The target is the head-tail connector protein from Thauera.

Target sequence: MSPSLTDLKAFLRVTHDDDDALLTRLMGSALREALAWMDDARLPAVPGPAVEVDLPEDVVQGAFLLVQADYDGDPAKREGYRKAACSLLRPYSKVL

Starting antibody Fv, with heavy (HC) and light (LC) chains each numbered sequentially: VH: EVKLHQSGAELVNPGASVKISCKAPGYTFKFFLMEWVKQRPGHGLEWIGEITLDSGSTNYNEKFKDKATFTADTSSNTAYMQLSSLTSDDSAVYYCAKTPFDYWGQGTTVTVSS VL: DIELTQSPSSMYASLGERVTITCKASQDVRNPLNWFQQKPGKSPKTLIYHADRLDDGVPSRFSGSGSGQDYSLIISSLEFEDMGIYYCLQGFGKTVTFGGGTKLELK

Here is the predicted structure of the unmutated complex.
Amino acid sequence: MSPSLTDLKAFLRVTHDDDDALLTRLMGSALREALAWMDDARLPAVPGPAVEVDLPEDVVQGAFLLVQADYDGDPAKREGYRKAACSLLRPYSKVL
Amino acid sequence: EVKLHQSGAELVNPGASVKISCKAPGYTFKFFLMEWVKQRPGHGLEWIGEITLDSGSTNYNEKFKDKATFTADTSSNTAYMQLSSLTSDDSAVYYCAKTPFDYWGQGTTVTVSS
Amino acid sequence: DIELTQSPSSMYASLGERVTITCKASQDVRNPLNWFQQKPGKSPKTLIYHADRLDDGVPSRFSGSGSGQDYSLIISSLEFEDMGIYYCLQGFGKTVTFGGGTKLELK
């Protein structure tokens, strides 16, 4: 699955375009966090400058939850979103 | 390998405008943002803002909102930053970089004469 | 905006010395805290991304640590080519901010 800004906005239920640059930056950060956290040979290389990356759907959903944790702005909800993201990402981790 | 190429040095008069270009490789990246950064001697690095190359969506540092204007030309994979109403405080090296700052342009020196 | 305060602003260190540079955020910043090295006349070069991950080609004497508001860059054994200015950066909030920089000079 190749994540798009449109898919991220649908996940977040964002219907406007005012935050497109911000959401693009947060998605990039979330993908780097997710891939660095997992370090699994089954995953494609960390998204680089040269190639569009096709990712497992669970990894994409985990990244979307990481974006939601940062974008929502409510500290009380952040830990819950991050915990959910970790649950989706855990099967790809080399570390048990 | 990502190579970001910036336009050359500029010597300009106070009150003028300057437009700096930053060319990215000819392929498209999902979630590609071009970041713009200012560096003056003794002031470190300052974030000016960012633009998406595919849609032209922008996010400016409030400090630079009335100074800098970003545009993008998706056909040439080039981002532009225009600096307006130049003063001596605008004399600096300006960098473009790819989010999350893992690749940087070579820098463009802008000198505002007196 | 999230402020990043680096300490020290400048320092002298000897070859082979362990060097620690700190970056304190004004609020909890999560994962996108990066460290950069800049040598005179050159563009910044990424050393550490995500607080503790070495970028490709960065020598193993560099390491990063920290969480929340407190982050450190460590050079385990200083080498001559490590002279320059070091910056931290956060991209968590709506704006990106840099630390003020730490100039590292040979003693």

All structures and binding outcomes described here were computed, not measured.

The first trial, HC Tyr27Ala + LC Arg53Val, left predicted affinity essentially unchanged. In CDR-H1, the tyrosine had rested against target Pro49 and Ala50, whereas alanine only grazed that loop. In CDR-L2, valine gave up the arginine's hydrogen bond to the backbone of target Ala36 and lay against Glu33 as the binder shifted. Neither original side chain seemed essential, and the starting design remained the running best.

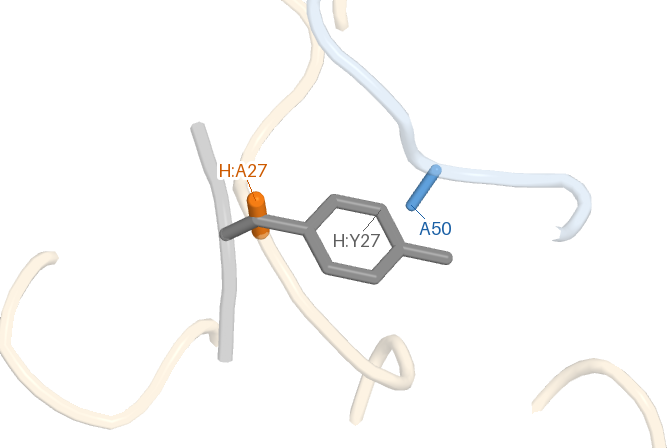
HC Tyr27Ala near target Ala50, with the old binder overlaid on the new pose, the old side chain gray, the new one orange and the target blue. Here and below, any dashes link polar atoms that lie close in one sampled model; only those that persist from model to model count as bonds in the text.

HC Ser57Gly + LC Arg53Asn was predicted to be tolerated, without displacing the running best. The CDR-H2 serine had touched target Asp20 and hydrogen-bonded to the Ala21 backbone. Neither new residue kept a stable contact, but LC His50 gained a hydrogen bond to target Ser29, which may have compensated.

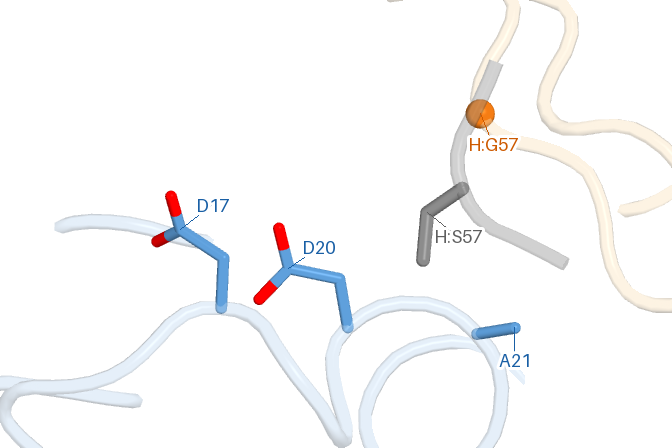
HC Ser57Gly beside target Asp17, Asp20 and Ala21.

The predicted effect of HC Leu33Phe + LC Lys94Gln was neutral, and neither mutation was kept. Phenylalanine covered the same helical patch as leucine, target Ala21, Thr24 and Arg25, with some repositioning of the binder. In CDR-L3, glutamine lost the lysine's contact with target Leu22 but retained the hydrogen bond to Arg25, which came from the binder's backbone and needed no particular side chain.

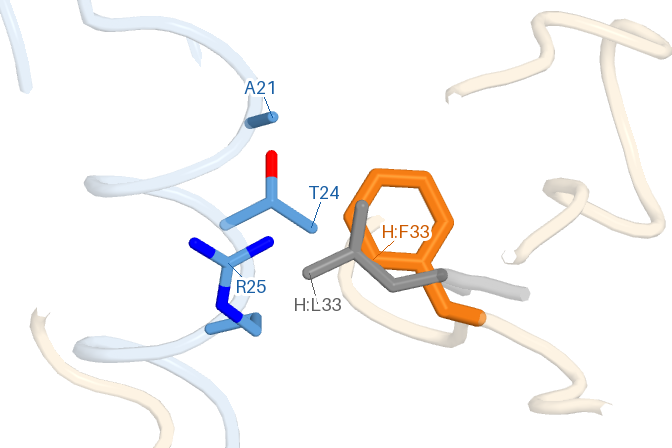
HC Leu33Phe against target Ala21, Thr24 and Arg25.

With HC Phe31Leu + LC Gly93Ala, the modelled interface improved, giving a new running best. The phenylalanine had lain against target Pro3, Ser4, Leu5, Thr24 and Met27, a patch that leucine only brushed. Alanine preserved the glycine's backbone hydrogen bond to target Arg25. The binder settled differently, with hydrogen bonds forming from LC Arg30 to the backbone of target Ala69 and Asp70, and from LC His50 to Ser29. Less bulk in CDR-H1 may have allowed this, though the two mutations could not be separated.

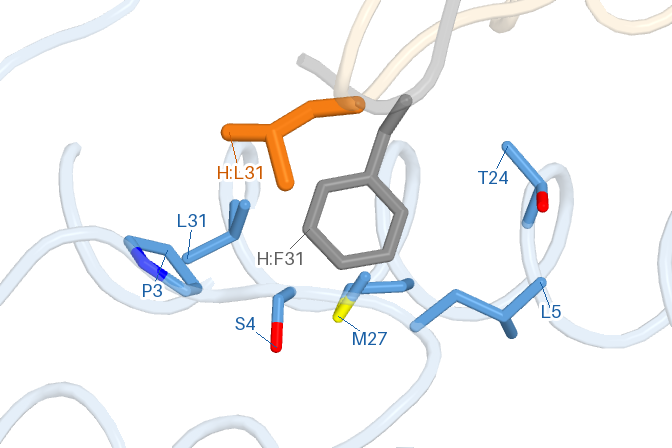
HC Phe31Leu among target Pro3, Ser4, Leu5, Thr24 and Met27.

HC Leu53Pro + LC Pro32Gln brought a predicted gain and was carried forward into the running best. HC position 53 made no lasting target contact before or after. In CDR-L1, proline had simply touched target Asp70, while glutamine lay against Leu26 and hydrogen-bonded to both Ser29 and Asp70. An amide can satisfy a hydroxyl and a carboxylate together, making this the more evident explanation, although the new HC proline might have helped by shaping its loop. In the adjusted pose, HC Leu31 reached target Val53 and HC Phe32 met target Leu31.

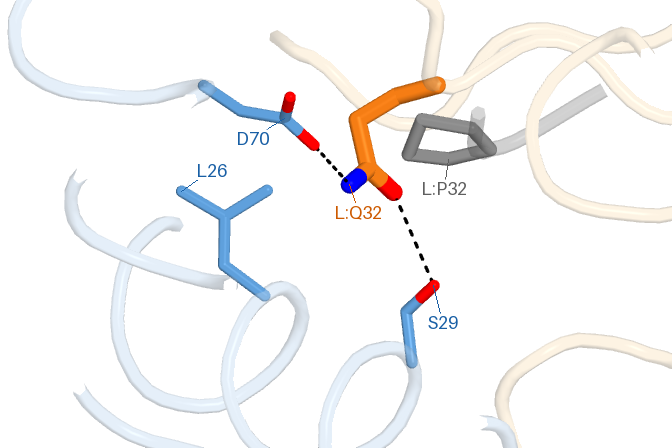
LC Pro32Gln with target Leu26, Ser29 and Asp70.

Predicted affinity was lower for HC Phe32Glu + LC Asp55Glu. The phenylalanine had covered target Gly28 and Leu31, but glutamate left that patch and only skimmed Thr24 and Ala50 as the binder moved. LC position 55 kept its salt bridge to target Arg32. The likelier cost was therefore putting a charge where a ring had covered a nonpolar surface.

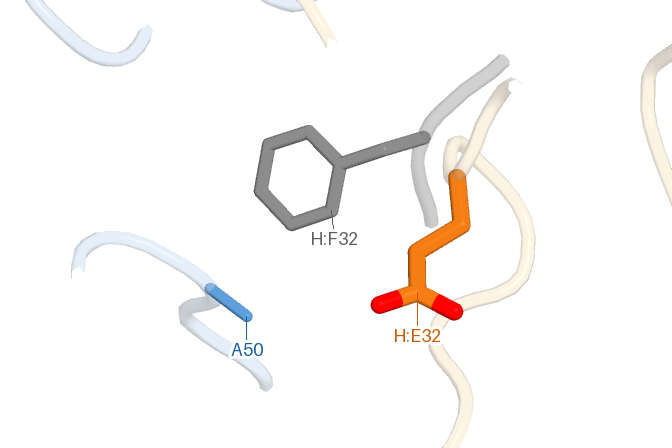
HC Phe32Glu near target Ala50, with the old binder superimposed on the new pose.

The modelled interface deteriorated with HC Leu31Phe + HC Leu33Val. The restored phenylalanine kept target Pro3 but exchanged Val53 for Ser2 and Leu55. Valine still touched target Thr24 but no longer reached Arg25. Since both leucine and phenylalanine at HC position 33 had reached that arginine, valine may have been too short, though the reversion could also have contributed.

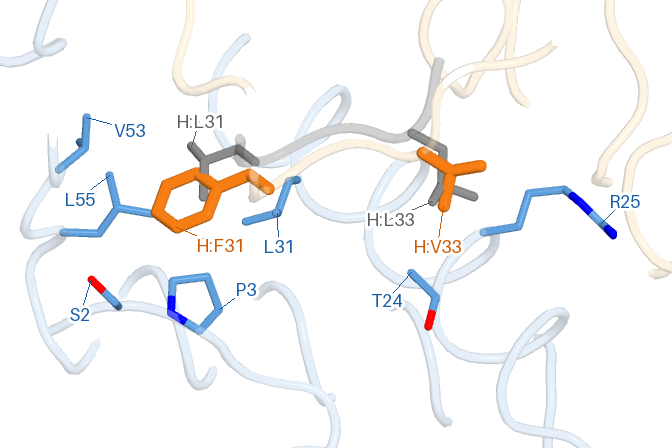
HC Leu31Phe + HC Leu33Val among target Ser2, Pro3, Thr24, Arg25, Val53 and Leu55.

HC Tyr27Asp + LC Asn31Asp had a negative predicted effect. HC position 27 was by then clear of the target and stayed so. The LC aspartate turned a glancing contact with target Arg78 into a salt bridge, but the binder shifted, separating LC Gln32 from target Ser29, HC Leu31 from Val53 and HC Pro100 from Arg32. The new ion pair apparently did not repay these losses.

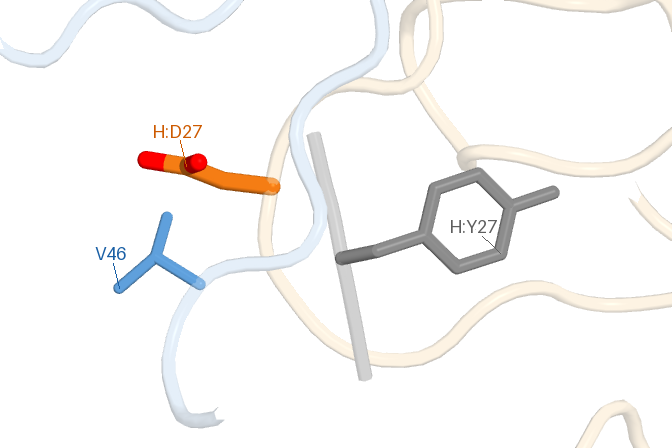
HC Tyr27Asp near target Val46, with the old binder overlaid on the new pose.

LC Gln32Leu + LC Asp56Glu produced a large predicted loss. Leucine retained the glutamine's contact with target Leu26 but could not hydrogen-bond to Ser29 or Asp70. In CDR-L2, the longer glutamate lost the aspartate's salt bridge and hardly reached target Arg32. Both changes removed polar interactions, so either could have mattered, but the result fitted a need for hydrogen bonding at LC position 32, which proline had also lacked.

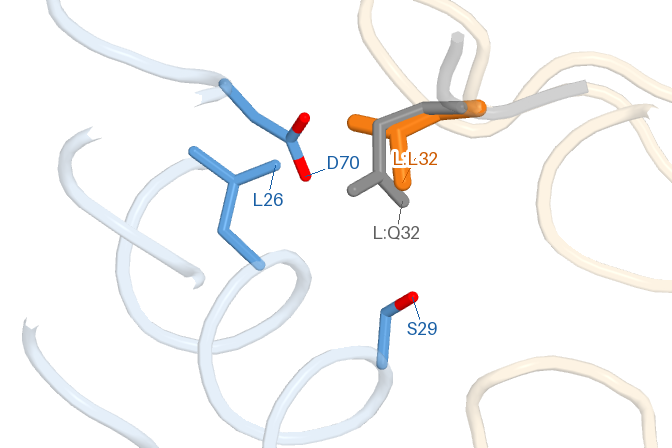
LC Gln32Leu facing target Leu26, Ser29 and Asp70.

HC Asp102Asn + LC Tyr49Met was predicted to be severely damaging. In CDR-H3, neutralizing the aspartate reduced a salt bridge with target Arg32 to a simple contact. The framework tyrosine had hydrogen-bonded to the same arginine and lain against it and Glu33, whereas methionine made only slight contact with Arg32. LC Arg53 also lost its salt bridge to target Glu33. Weakening two partners of one arginine probably explained the size of the loss.

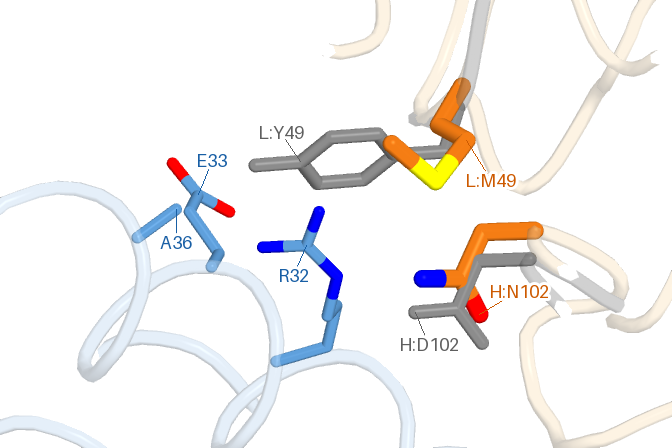
LC Tyr49Met + HC Asp102Asn around target Arg32, Glu33 and Ala36.

Predicted affinity was lower with HC Asn59Asp + LC Tyr49Phe. Aspartate loosened the CDR-H2 asparagine's contact with target Ala21. Phenylalanine kept the ring against target Arg32 and Glu33 but lacked the hydrogen bond. With little else changing, this suggested a role for the tyrosine hydroxyl, though the added HC charge may have shared the cost.

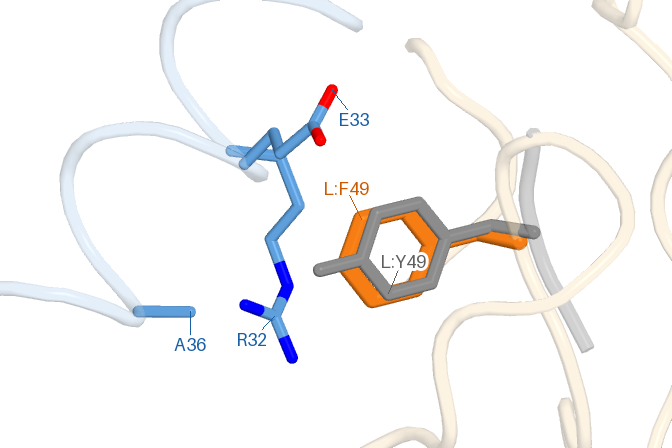
LC Tyr49Phe beside target Arg32, Glu33 and Ala36.

For HC Tyr27Trp + HC Glu50Gln, the predicted effect was negative. Unlike the tyrosine, tryptophan reached target Pro47, and its backbone hydrogen-bonded to that of Gly48. However, glutamine reduced the CDR-H2 salt bridge with target Arg25 to a hydrogen bond, and HC Phe32 came away from target Gly28 and Leu31. Gripping the loop seemed a poor exchange for these helix contacts.

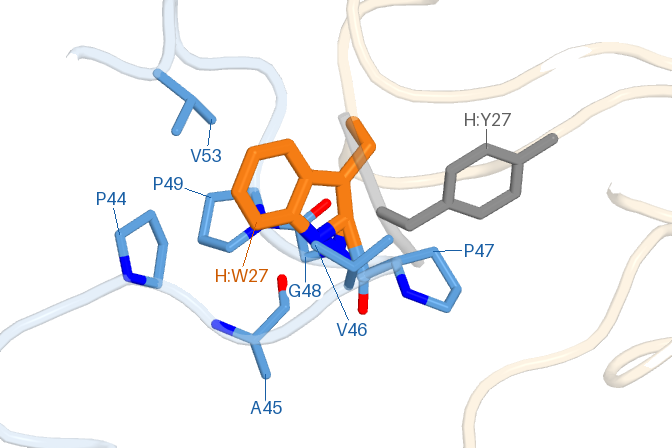
HC Tyr27Trp along the target loop from Pro44 to Pro49, with the old binder superimposed on the new pose.

LC Phe92Tyr + LC Val96Ile resulted in a predicted loss. In CDR-L3, the phenylalanine had sat against target Leu26 and Tyr71, but tyrosine contacted Leu22 instead. Isoleucine touched target Arg25 as valine had. The added hydroxyl may have fitted the original hydrophobic site poorly, although crowding by isoleucine could not be excluded.

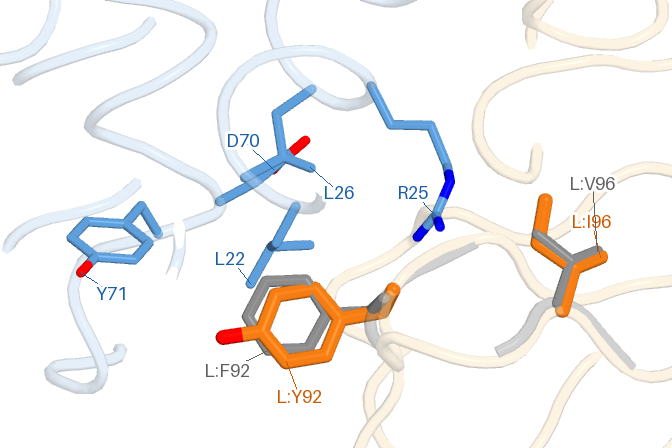
LC Phe92Tyr + LC Val96Ile near target Leu22, Arg25, Leu26, Asp70 and Tyr71.

HC Tyr27Pro + LC Tyr49Trp made the modelled interface deteriorate. Proline added only a faint contact with target Ala50. Tryptophan lay against target Arg32 and Glu33 but, like methionine and phenylalanine, lacked the tyrosine's hydrogen bond. The binder also moved, parting LC Gln32 from target Ser29 and HC Phe32 from target Leu31. A larger ring appeared to be no substitute for the hydroxyl.

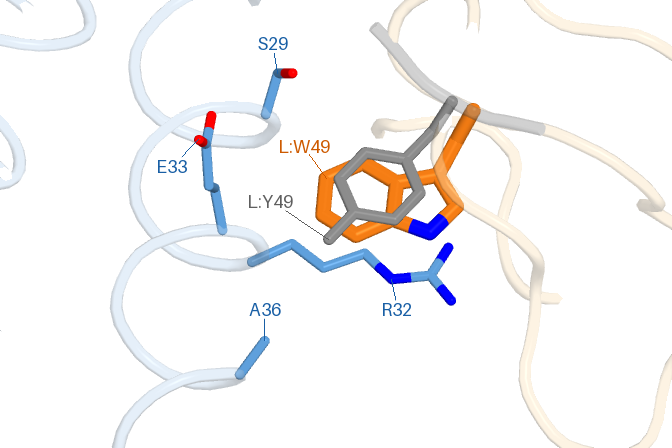
LC Tyr49Trp next to target Ser29, Arg32, Glu33 and Ala36.

Predicted affinity was far lower for LC Arg30Asp + LC Tyr49Phe. The CDR-L1 arginine had hydrogen-bonded to the backbone of target Asp70 and Tyr71. Aspartate lost those bonds and, although it formed a salt bridge with target Arg78, placed a negative charge beside Asp70. Phenylalanine again lacked the bond to target Arg32, and in the altered pose LC His50 lost its bond to Asp70. The earlier trial containing LC Tyr49Phe had suffered less, which pointed to the charge reversal as an added cost.

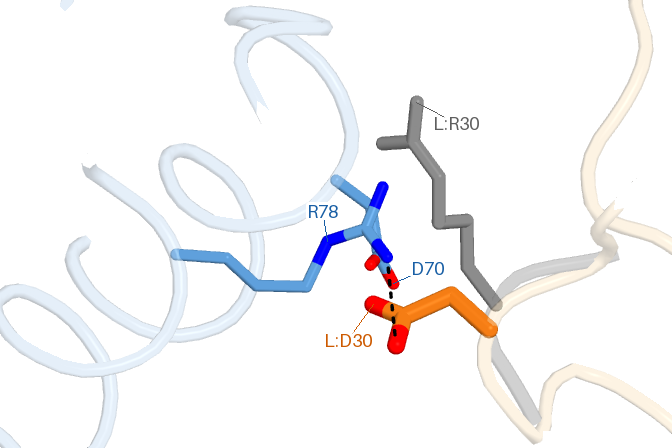
LC Arg30Asp near target Asp70 and Arg78, with the old binder overlaid on the new pose.

The overall best design carried HC Phe31Leu + HC Leu53Pro + LC Pro32Gln + LC Gly93Ala. Its predicted affinity was far higher than at the start, and its interface was modelled with confidence.

Final sequence: VH: EVKLHQSGAELVNPGASVKISCKAPGYTFKLFLMEWVKQRPGHGLEWIGEITPDSGSTNYNEKFKDKATFTADTSSNTAYMQLSSLTSDDSAVYYCAKTPFDYWGQGTTVTVSS VL: DIELTQSPSSMYASLGERVTITCKASQDVRNQLNWFQQKPGKSPKTLIYHADRLDDGVPSRFSGSGSGQDYSLIISSLEFEDMGIYYCLQGFAKTVTFGGGTKLELK

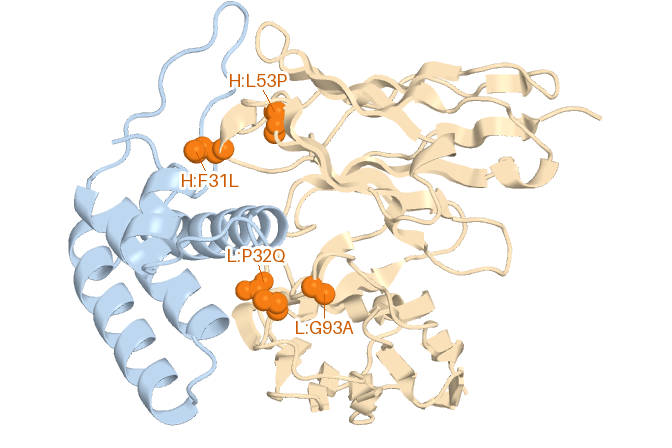
The final complex, with the target pale blue, the binder pale orange and the side chains that differ from the start as orange spheres.

Because mutations came in pairs, the preference at each position remained an inference. The predictions favored surrounding target Arg32 with the carboxylates of HC Asp102, LC Asp55 and LC Asp56 and the hydroxyl of LC Tyr49. At target Arg25, they favored an acid at HC position 50 alongside backbone hydrogen bonds from CDR-L3. Around target Asp70, they favored hydrogen-bond donors: LC Arg30, LC His50 and LC Gln32, which also bridged to target Ser29.

The preferred nonpolar contacts were LC Phe92 on target Leu26 and Tyr71, HC Phe32 on target Gly28 and Leu31, HC Leu31 on target Pro3 and Val53, and a side chain at HC position 33 long enough to reach target Arg25. HC Ser57 and the LC Arg53 and Lys94 side chains were replaceable in the starting design, and no change at HC position 27 came with a predicted gain. The predictions argued against neutralizing the acids facing target Arg25 and Arg32, replacing LC Tyr49, adding polarity to the two phenylalanine sites, or pursuing target Arg78 with acidic CDR-L1 residues at the expense of the bonds to Ser29 and Asp70.